The target is a PH domain-containing protein from Digenea, possibly one domain of a longer chain: MQKSIRANEHQLYYLVNKARENGLAKLSGNLWKRSLDTGKWQLRYFILYQNLLFYFDGERAERPSGVIFLESSYCEPNVNLKSGRDDKTGGQQGNYFTISYRKEGVRQYDLRADTEEECFMWVDAINGASMRLPHQCPLTT

The starting design is a 93-residue minibinder: QEEIEFFEGGDVDLTPEQLESIFAAVLRELRSLPGKKRSLKIAKELANVFLYLFFGVKEPEEFEFFNGVGSFEDVVDFIEELRDEFLKKFRFQ

In silico complex, binder last:
Amino acid sequence: MQKSIRANEHQLYYLVNKARENGLAKLSGNLWKRSLDTGKWQLRYFILYQNLLFYFDGERAERPSGVIFLESSYCEPNVNLKSGRDDKTGGQQGNYFTISYRKEGVRQYDLRADTEEECFMWVDAINGASMRLPHQCPLTT
Amino acid sequence: QEEIEFFEGGDVDLTPEQLESIFAAVLRELRSLPGKKRSLKIAKELANVFLYLFFGVKEPEEFEFFNGVGSFEDVVDFIEELRDEFLKKFRFQ
Repeated sequence: MQKSIRANEHQLYYLVNKARENGLAKLSGNLWKRSLDTGKWQLRYFILYQNLLFYFDGERAERPSGVIFLESSYCEPNVNLKSGRDDKTGGQQGNYFTISYRKEGVRQYDLRADTEEECFMWVDAINGASMRLPHQCPLTT
Repeated sequence: QEEIEFFEGGDVDLTPEQLESIFAAVLRELRSLPGKKRSLKIAKELANVFLYLFFGVKEPEEFEFFNGVGSFEDVVDFIEELRDEFLKKFRFQ
């Protein structure tokens, strides 16, 4: 059995771009994303489409830079990020949140909004997206 | 592992879980559209990710099935059939 399916990035670009053209994104906007490789915060433009969280180098970029799969994730504010991490981009306490998975060994994703209100808006939207599976078991709180 | 980074239009390897999530995203979208927005055009456009992946078709109108499709629900049924065939091929471990 094949462990993976070879695909072209264009297929995923196509999906998110059709979602943009048809106004199907649940939420979009700028967020700072912490690089797993360098630990530095990078400004990205995010588009939430169902359980898929796409990000772009900027709002005008034609091609996404990546996608985060939200299935079985949970999202919560992270009150300890600023006190325990170096963020030289001017983040304020209350603006940070994480996307985590319940599986051992799966890395979490560190994100920051520009305001506390935006942070709560994104946390709510991402948790709603991870909970939208029809006829699925309830997620833990 | 739950992230794909893109590099200038290259090839990527999709895990079965990632592909299932893409099926779920498209199907949840199509099932959630209000009746006024349930256009056959939108359904065919969203389905295109699977046409390219499974048949090498770049546009829905190039796929012979979609030339004969009469309803939004026919497109949804088609995508569900593809997902079911995929699940059968990659059997759970």

All the structures and binding effects described here are computed, and none has been measured.

The binder meets the site in three ways. Its first strand pairs with the target strand running from Ser65 to Phe69. After a glycine-rich loop, its second strand pairs with target Ile5 and Ala7. Its first two helices then cover neighbouring surfaces, the first around target Tyr49 and Phe69, the second along the target helix bearing Gln11, Tyr14 and Lys18. Each mutant is compared with its parent, the best design up to that point.

With asparagine in place of Glu2, in the binder's opening loop, predicted affinity for the target goes up. Both residues make a backbone hydrogen bond to target Phe69 and rest against target Tyr101, though asparagine no longer reaches target Val106. Next door, binder Glu3 gains a hydrogen bond to target Tyr109, and farther off, binder Val49 picks up target Leu15. A shorter, neutral side chain may suit these aromatic surroundings and let its neighbour settle. This mutant becomes the parent.

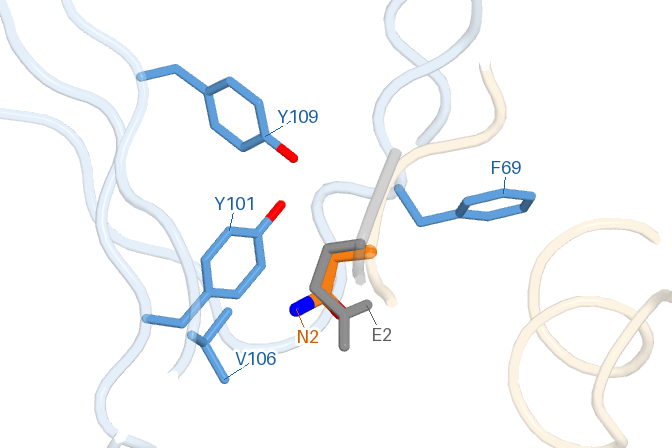
Asparagine (orange) in place of binder Glu2 (gray), with target Phe69, Tyr101, Val106 and Tyr109 in blue. The close-ups each come from a single predicted structure, whose polar contacts are dashed; only those that persist from model to model count as bonds in the text.

The mutant with lysine in place of Ser21 is predicted to bind the target far worse. In the parent, this serine in the first helix lies against target Phe69 and hydrogen-bonds to target Glu71. Lysine touches both, but loses the hydrogen bond and forms no salt bridge to replace it. The binder's glycine loop also loses its bonds to target Asn8. A long side chain probably fits poorly here, even with an opposite charge nearby.

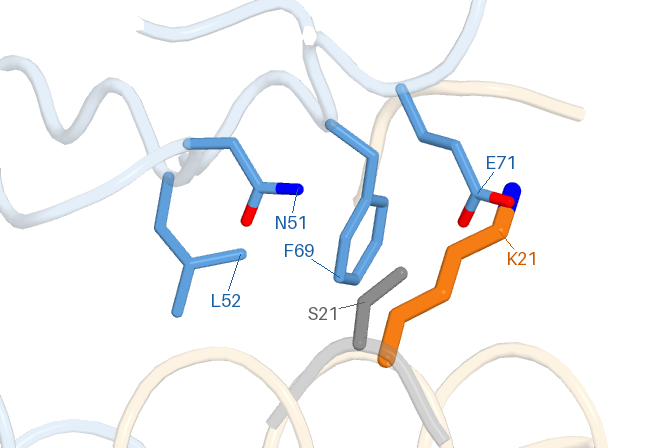
Lysine in place of binder Ser21, with target Asn51, Leu52, Phe69 and Glu71.

With tyrosine in place of Phe6, the binder's modelled hold on the target is much weaker. Phenylalanine, on the first strand, nestles among target Glu9, Leu12, Tyr13 and Pro64 through Val67. Tyrosine keeps the backbone bond to target Ser65 but loses all that packing, and binder Phe7 takes over only part of it. The likely explanation is a snug pocket with no room or hydrogen-bonding partner for the added hydroxyl.

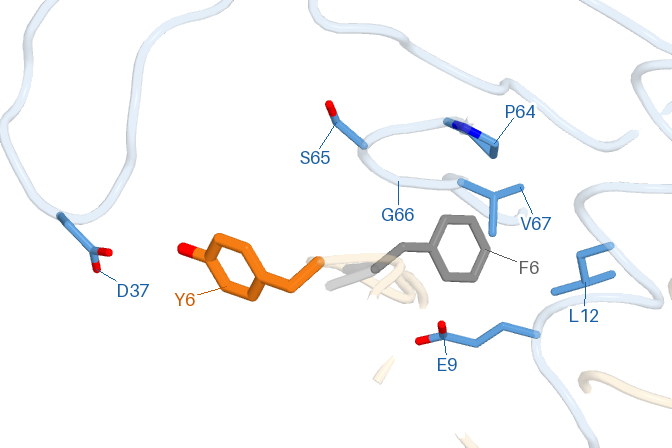
Tyrosine in place of binder Phe6, with target Glu9, Leu12 and Pro64 through Val67.

Given serine in place of Ile42 and glutamine in place of Leu53, the binder is expected to underperform the parent. Both positions lie in the second helix. Isoleucine leans on target Asn22, whereas the small serine finds no lasting partner. Glutamine keeps leucine's contact with target Gln11. Binder Glu3 also loses its bond to target Tyr109. Stripping nonpolar surface from this helix may loosen its seating, but the two effects cannot be separated.

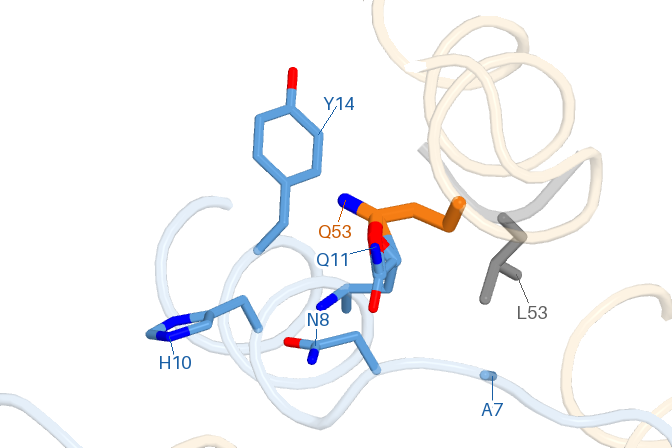
Glutamine in place of binder Leu53, with target His10, Gln11 and Tyr14.

With histidine in place of Phe7, computed affinity holds steady. Either residue hydrogen-bonds to target Glu9 through the backbone of the loop between the strands. Such a bond needs no particular side chain, which probably explains the tolerance. The parent keeps its phenylalanine.

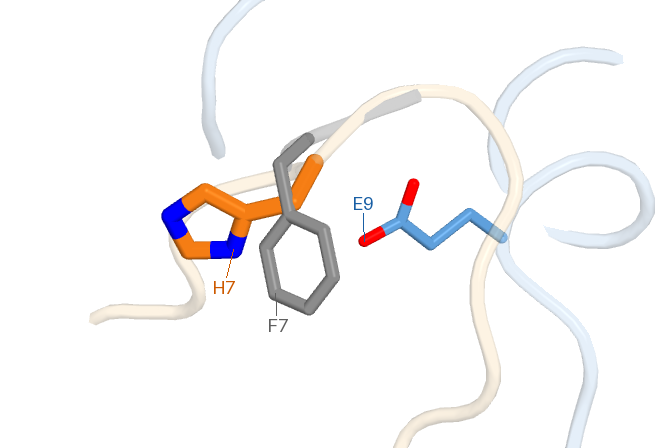
Histidine in place of binder Phe7, with target Glu9.

The mutant with serine in place of Ala24 is predicted to bind about as well as the parent. Both small residues, in the first helix, only graze target Asn51. Binder Arg28 shifts away from target Gln50 and Arg132 and bonds to the backbone of target Ala129, with no evident net benefit. The substitution is not kept.

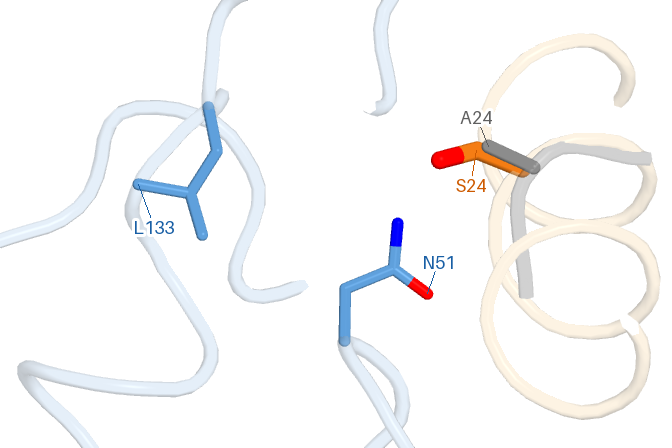
Serine in place of binder Ala24, with target Asn51 and Leu133.

With lysine in place of Phe7, the modelled hold on the target is essentially unchanged. The backbone bond to target Glu9 persists, and binder Glu8 adds another. Lysine forms no salt bridge with that glutamate, so the position again seems to act through its main chain. The parent stays as it is.

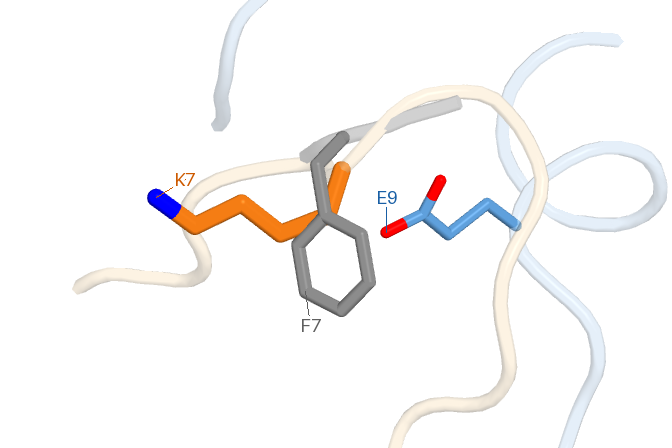
Lysine in place of binder Phe7, with target Glu9.

Carrying both lysine in place of Phe7 and tyrosine in place of Phe90, the binder is expected to track the parent closely. Lysine behaves as it does alone. In the fourth helix, tyrosine lies against target Gln2 and Ile5 just as phenylalanine does. This ring is presumably exposed enough to accommodate a hydroxyl, unlike that of binder Phe6. Neither substitution is retained.

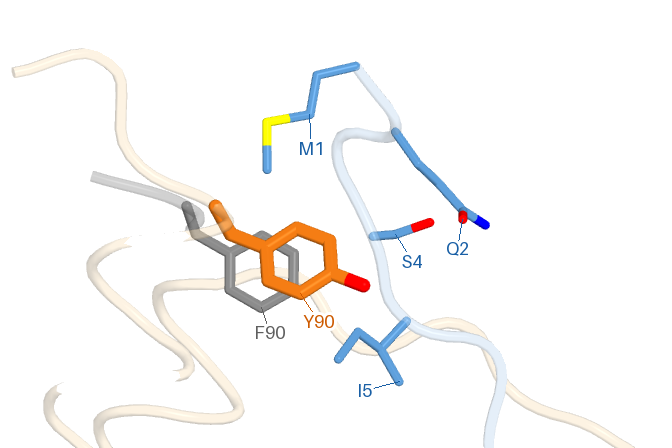
Tyrosine in place of binder Phe90, with target Met1, Gln2, Ser4 and Ile5.

With arginine in place of Gln18 and leucine in place of Glu45, predicted affinity drops sharply. In the parent, Gln18 in the first helix rests on target Phe69, while Glu45 in the second makes a salt bridge with target Lys18 and a hydrogen bond to target Asn22. The mutant cannot be placed on the target with confidence, so its contacts are unknown. Leucine could make neither polar interaction, but the bulky, charged arginine may also contribute.

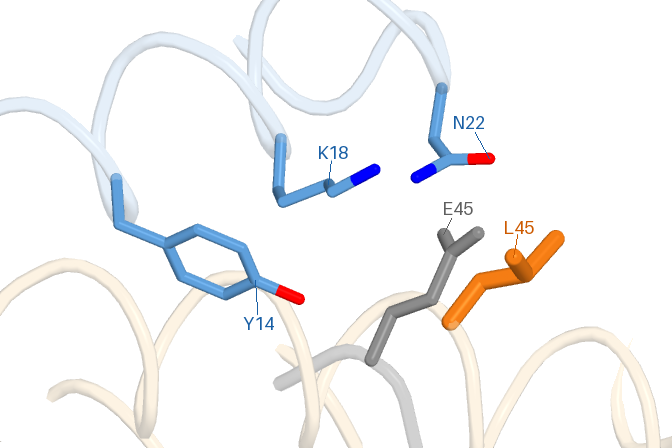
Leucine in place of binder Glu45, laid onto the parent's pose, with target Tyr14, Lys18 and Asn22.

The mutant with leucine in place of Ala25 and isoleucine in place of Val26 is computed to bind far worse. Leucine keeps alanine's contacts with target Tyr49, Gln50 and Leu52, and adds a backbone bond to Gln50. Isoleucine loses even valine's faint touch on target Leu15 and Tyr49. Binder Glu29 stops packing against target Gln50, and hydrogen bonds to target Tyr109 and Asn8 disappear. Together, the larger side chains may crowd the first helix out of position.

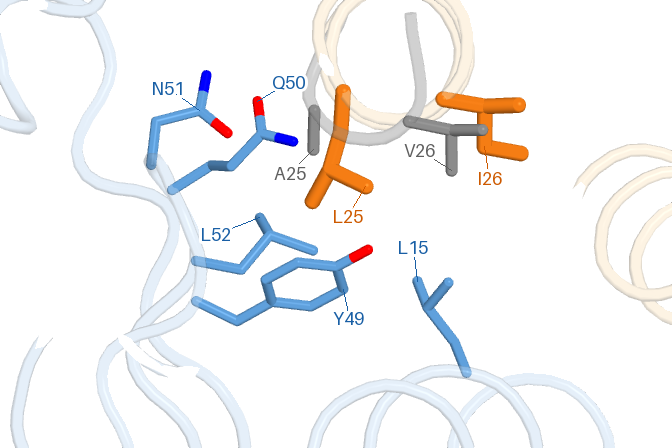
Leucine and isoleucine in place of binder Ala25 and Val26, with target Leu15, Tyr49, Gln50 and Leu52.

With phenylalanine in place of Glu3, the binder's predicted hold is weaker. This first-strand glutamate forms salt bridges with target Lys33 and Arg107, hydrogen-bonds to target Tyr55 and Tyr109, and touches target Ile68. Phenylalanine retains only packing against Tyr109. Despite its aromatic residues, the patch appears to favor a carboxylate that can pair with its charges and hydroxyls.

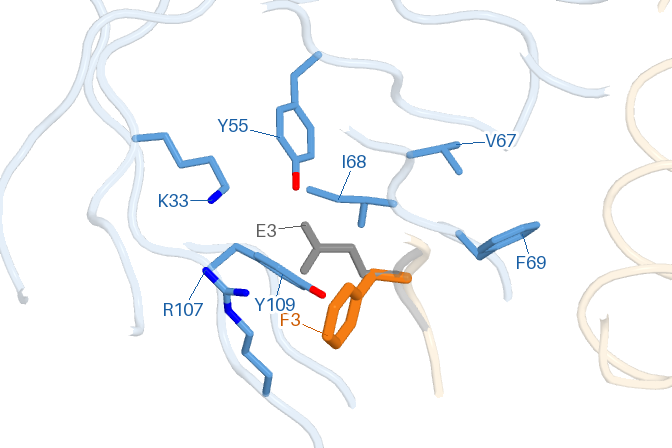
Phenylalanine in place of binder Glu3, with target Lys33, Tyr55, Ile68, Arg107 and Tyr109.

Given glutamine in place of Thr15 and phenylalanine in place of Glu45, the binder is expected to fall far short of the parent. Position 15, in the loop before the first helix, merely brushes target Lys3 and Ser4 either way. Phenylalanine lies against target Tyr14 and Lys18 but forfeits the salt bridge and the bond to target Asn22. Binder Ile42 and Leu46 also lose their grip on target Asn22 and Leu24. Losing glutamate is the likelier cause, though it is never tested alone.

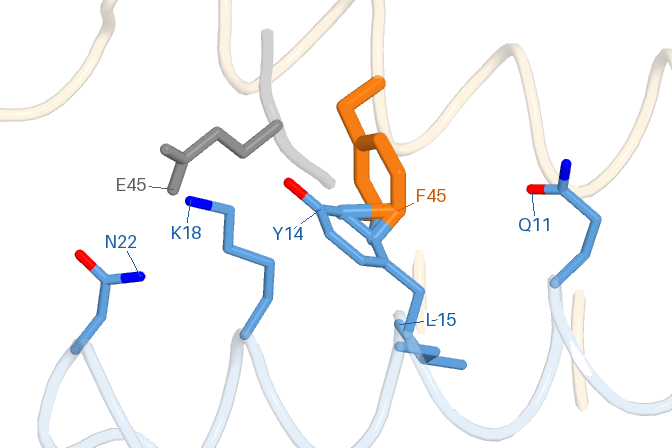
Phenylalanine in place of binder Glu45, with target Tyr14, Lys18 and Asn22.

With isoleucine in place of Val12 and methionine in place of Leu53, predicted affinity goes up. On the second strand, isoleucine keeps valine's backbone bond and packing with target Ala7, and extends to target Asn8 and Glu9. Methionine gives up leucine's contact with target Gln11 and finds no stable replacement. Isoleucine is the more obvious candidate, since it adds reach while keeping the β-branched shape that suits a strand, but the credit belongs to the pair. Both are carried into the new parent.

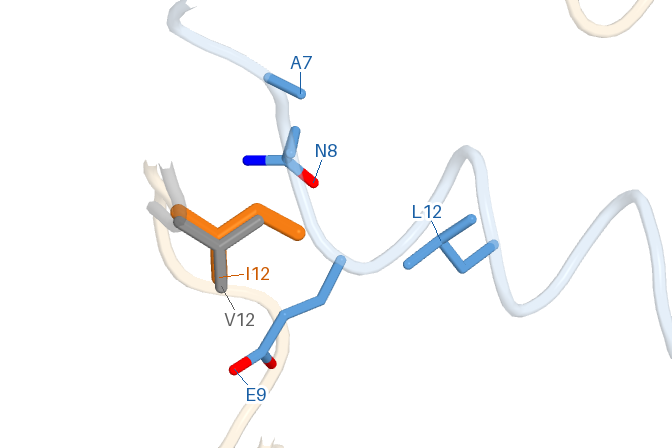
Isoleucine in place of binder Val12, with target Ala7, Asn8, Glu9 and Leu12.

The mutant with isoleucine in place of Val49 and lysine in place of Tyr52 is modelled to bind worse. Both parent residues, in the second helix, rest on target Gln11. Isoleucine broadens that contact to target Tyr14 and Leu15, while lysine only skims Gln11 and Tyr14. The lost aromatic surface may outweigh the added packing, or isoleucine may itself be too bulky.

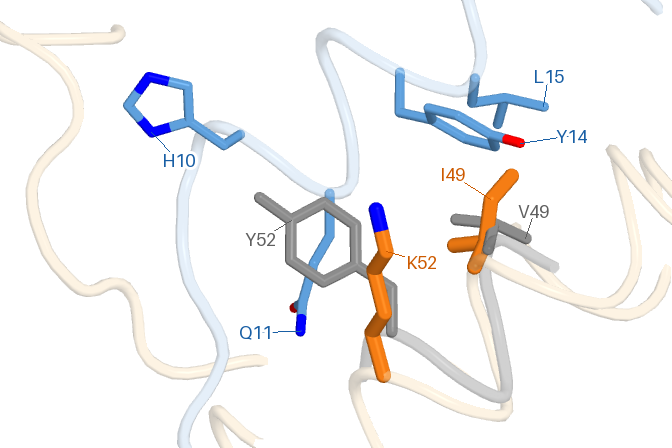
Isoleucine and lysine in place of binder Val49 and Tyr52, with target Gln11, Tyr14 and Leu15.

With leucine in place of Ile12 and aspartate in place of Val49, the computed hold on the target is much weaker. Leucine reproduces isoleucine's contacts, though it lacks the β-branch. Aspartate leaves target Gln11 to form a hydrogen bond with target Tyr14 and a salt bridge with target Lys18. Meanwhile, binder Glu45 loses its packing on that lysine, and both it and binder Ile42 let go of target Asn22. The new acid may compete with Glu45, although a cost from leucine cannot be excluded.

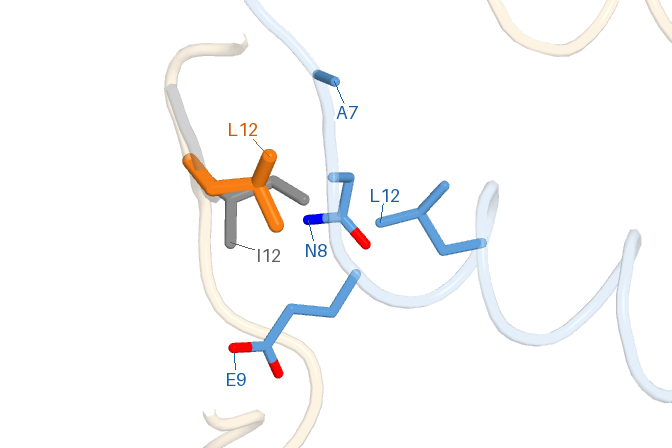
Leucine in place of binder Ile12, with target Ala7, Asn8, Glu9 and Leu12.

With serine in place of Ile12, the binder is predicted to underperform the parent by a wide margin. Serine scarcely reaches target Ala7 and Asn8, and the backbone bond to Ala7 is gone. Binder Phe7 and Gly9 lose bonds to target Glu9 and Asn8, respectively, and binder Phe6 loses target Tyr13. The nonpolar side chain thus seems to anchor both the second strand and the loop before it.

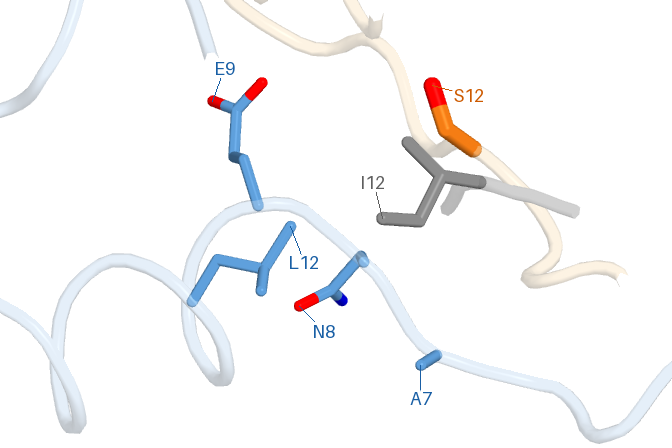
Serine in place of binder Ile12, with target Ala7, Asn8, Glu9 and Leu12.

With asparagine in place of Gln1, computed affinity holds steady. Glutamine makes only glancing contact with target Tyr109, whereas asparagine hydrogen-bonds to it. At an exposed chain end, such a bond probably offers little over bonding to water. The parent is retained.

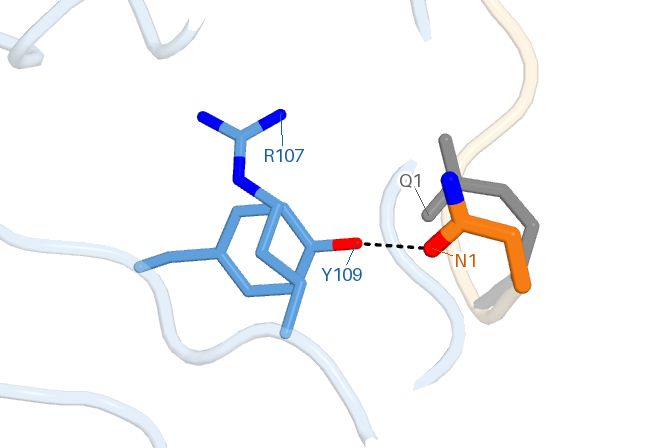
Asparagine in place of binder Gln1, with target Arg107 and Tyr109.

The best design overall carries Asn2, Ile12 and Met53. It has a confidently modelled interface and is predicted to bind far better than the starting design: QNEIEFFEGGDIDLTPEQLESIFAAVLRELRSLPGKKRSLKIAKELANVFLYMFFGVKEPEEFEFFNGVGSFEDVVDFIEELRDEFLKKFRFQ

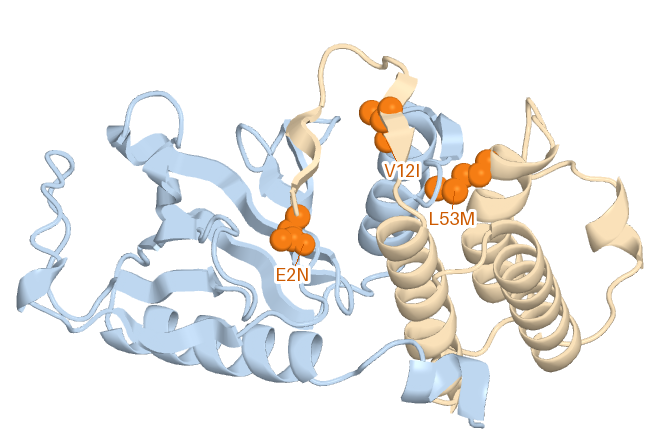
The final complex, with the target pale blue, the binder pale orange and the side chains that differ from the start as orange spheres.

For this target, the predictions favor a binder that pairs two strands with the target's backbone and secures them with closely fitted side chains. Binder position 6 calls for phenylalanine in the pocket by target Leu12 and Pro64. Position 12 suits a nonpolar, β-branched residue over target Ala7, with isoleucine in the best design. Position 3 favors glutamate facing target Lys33 and Arg107, and position 2 prefers asparagine to glutamate.

On the helices, the predictions favor a small polar residue at binder position 21. Less certainly, since the evidence comes from paired substitutions, they support compact residues at 25 and 26, glutamate at 45 opposite target Lys18, and Ile42, Val49 and Tyr52 along the target helix. Binder positions 1, 7, 24 and 90 tolerate the changes tried. The things to avoid are a hydroxyl on the ring at 6, a small polar residue at 12, extra bulk on the first helix's contact face, nonpolar replacements for Glu3 or Glu45, and probably a second acid competing for target Lys18.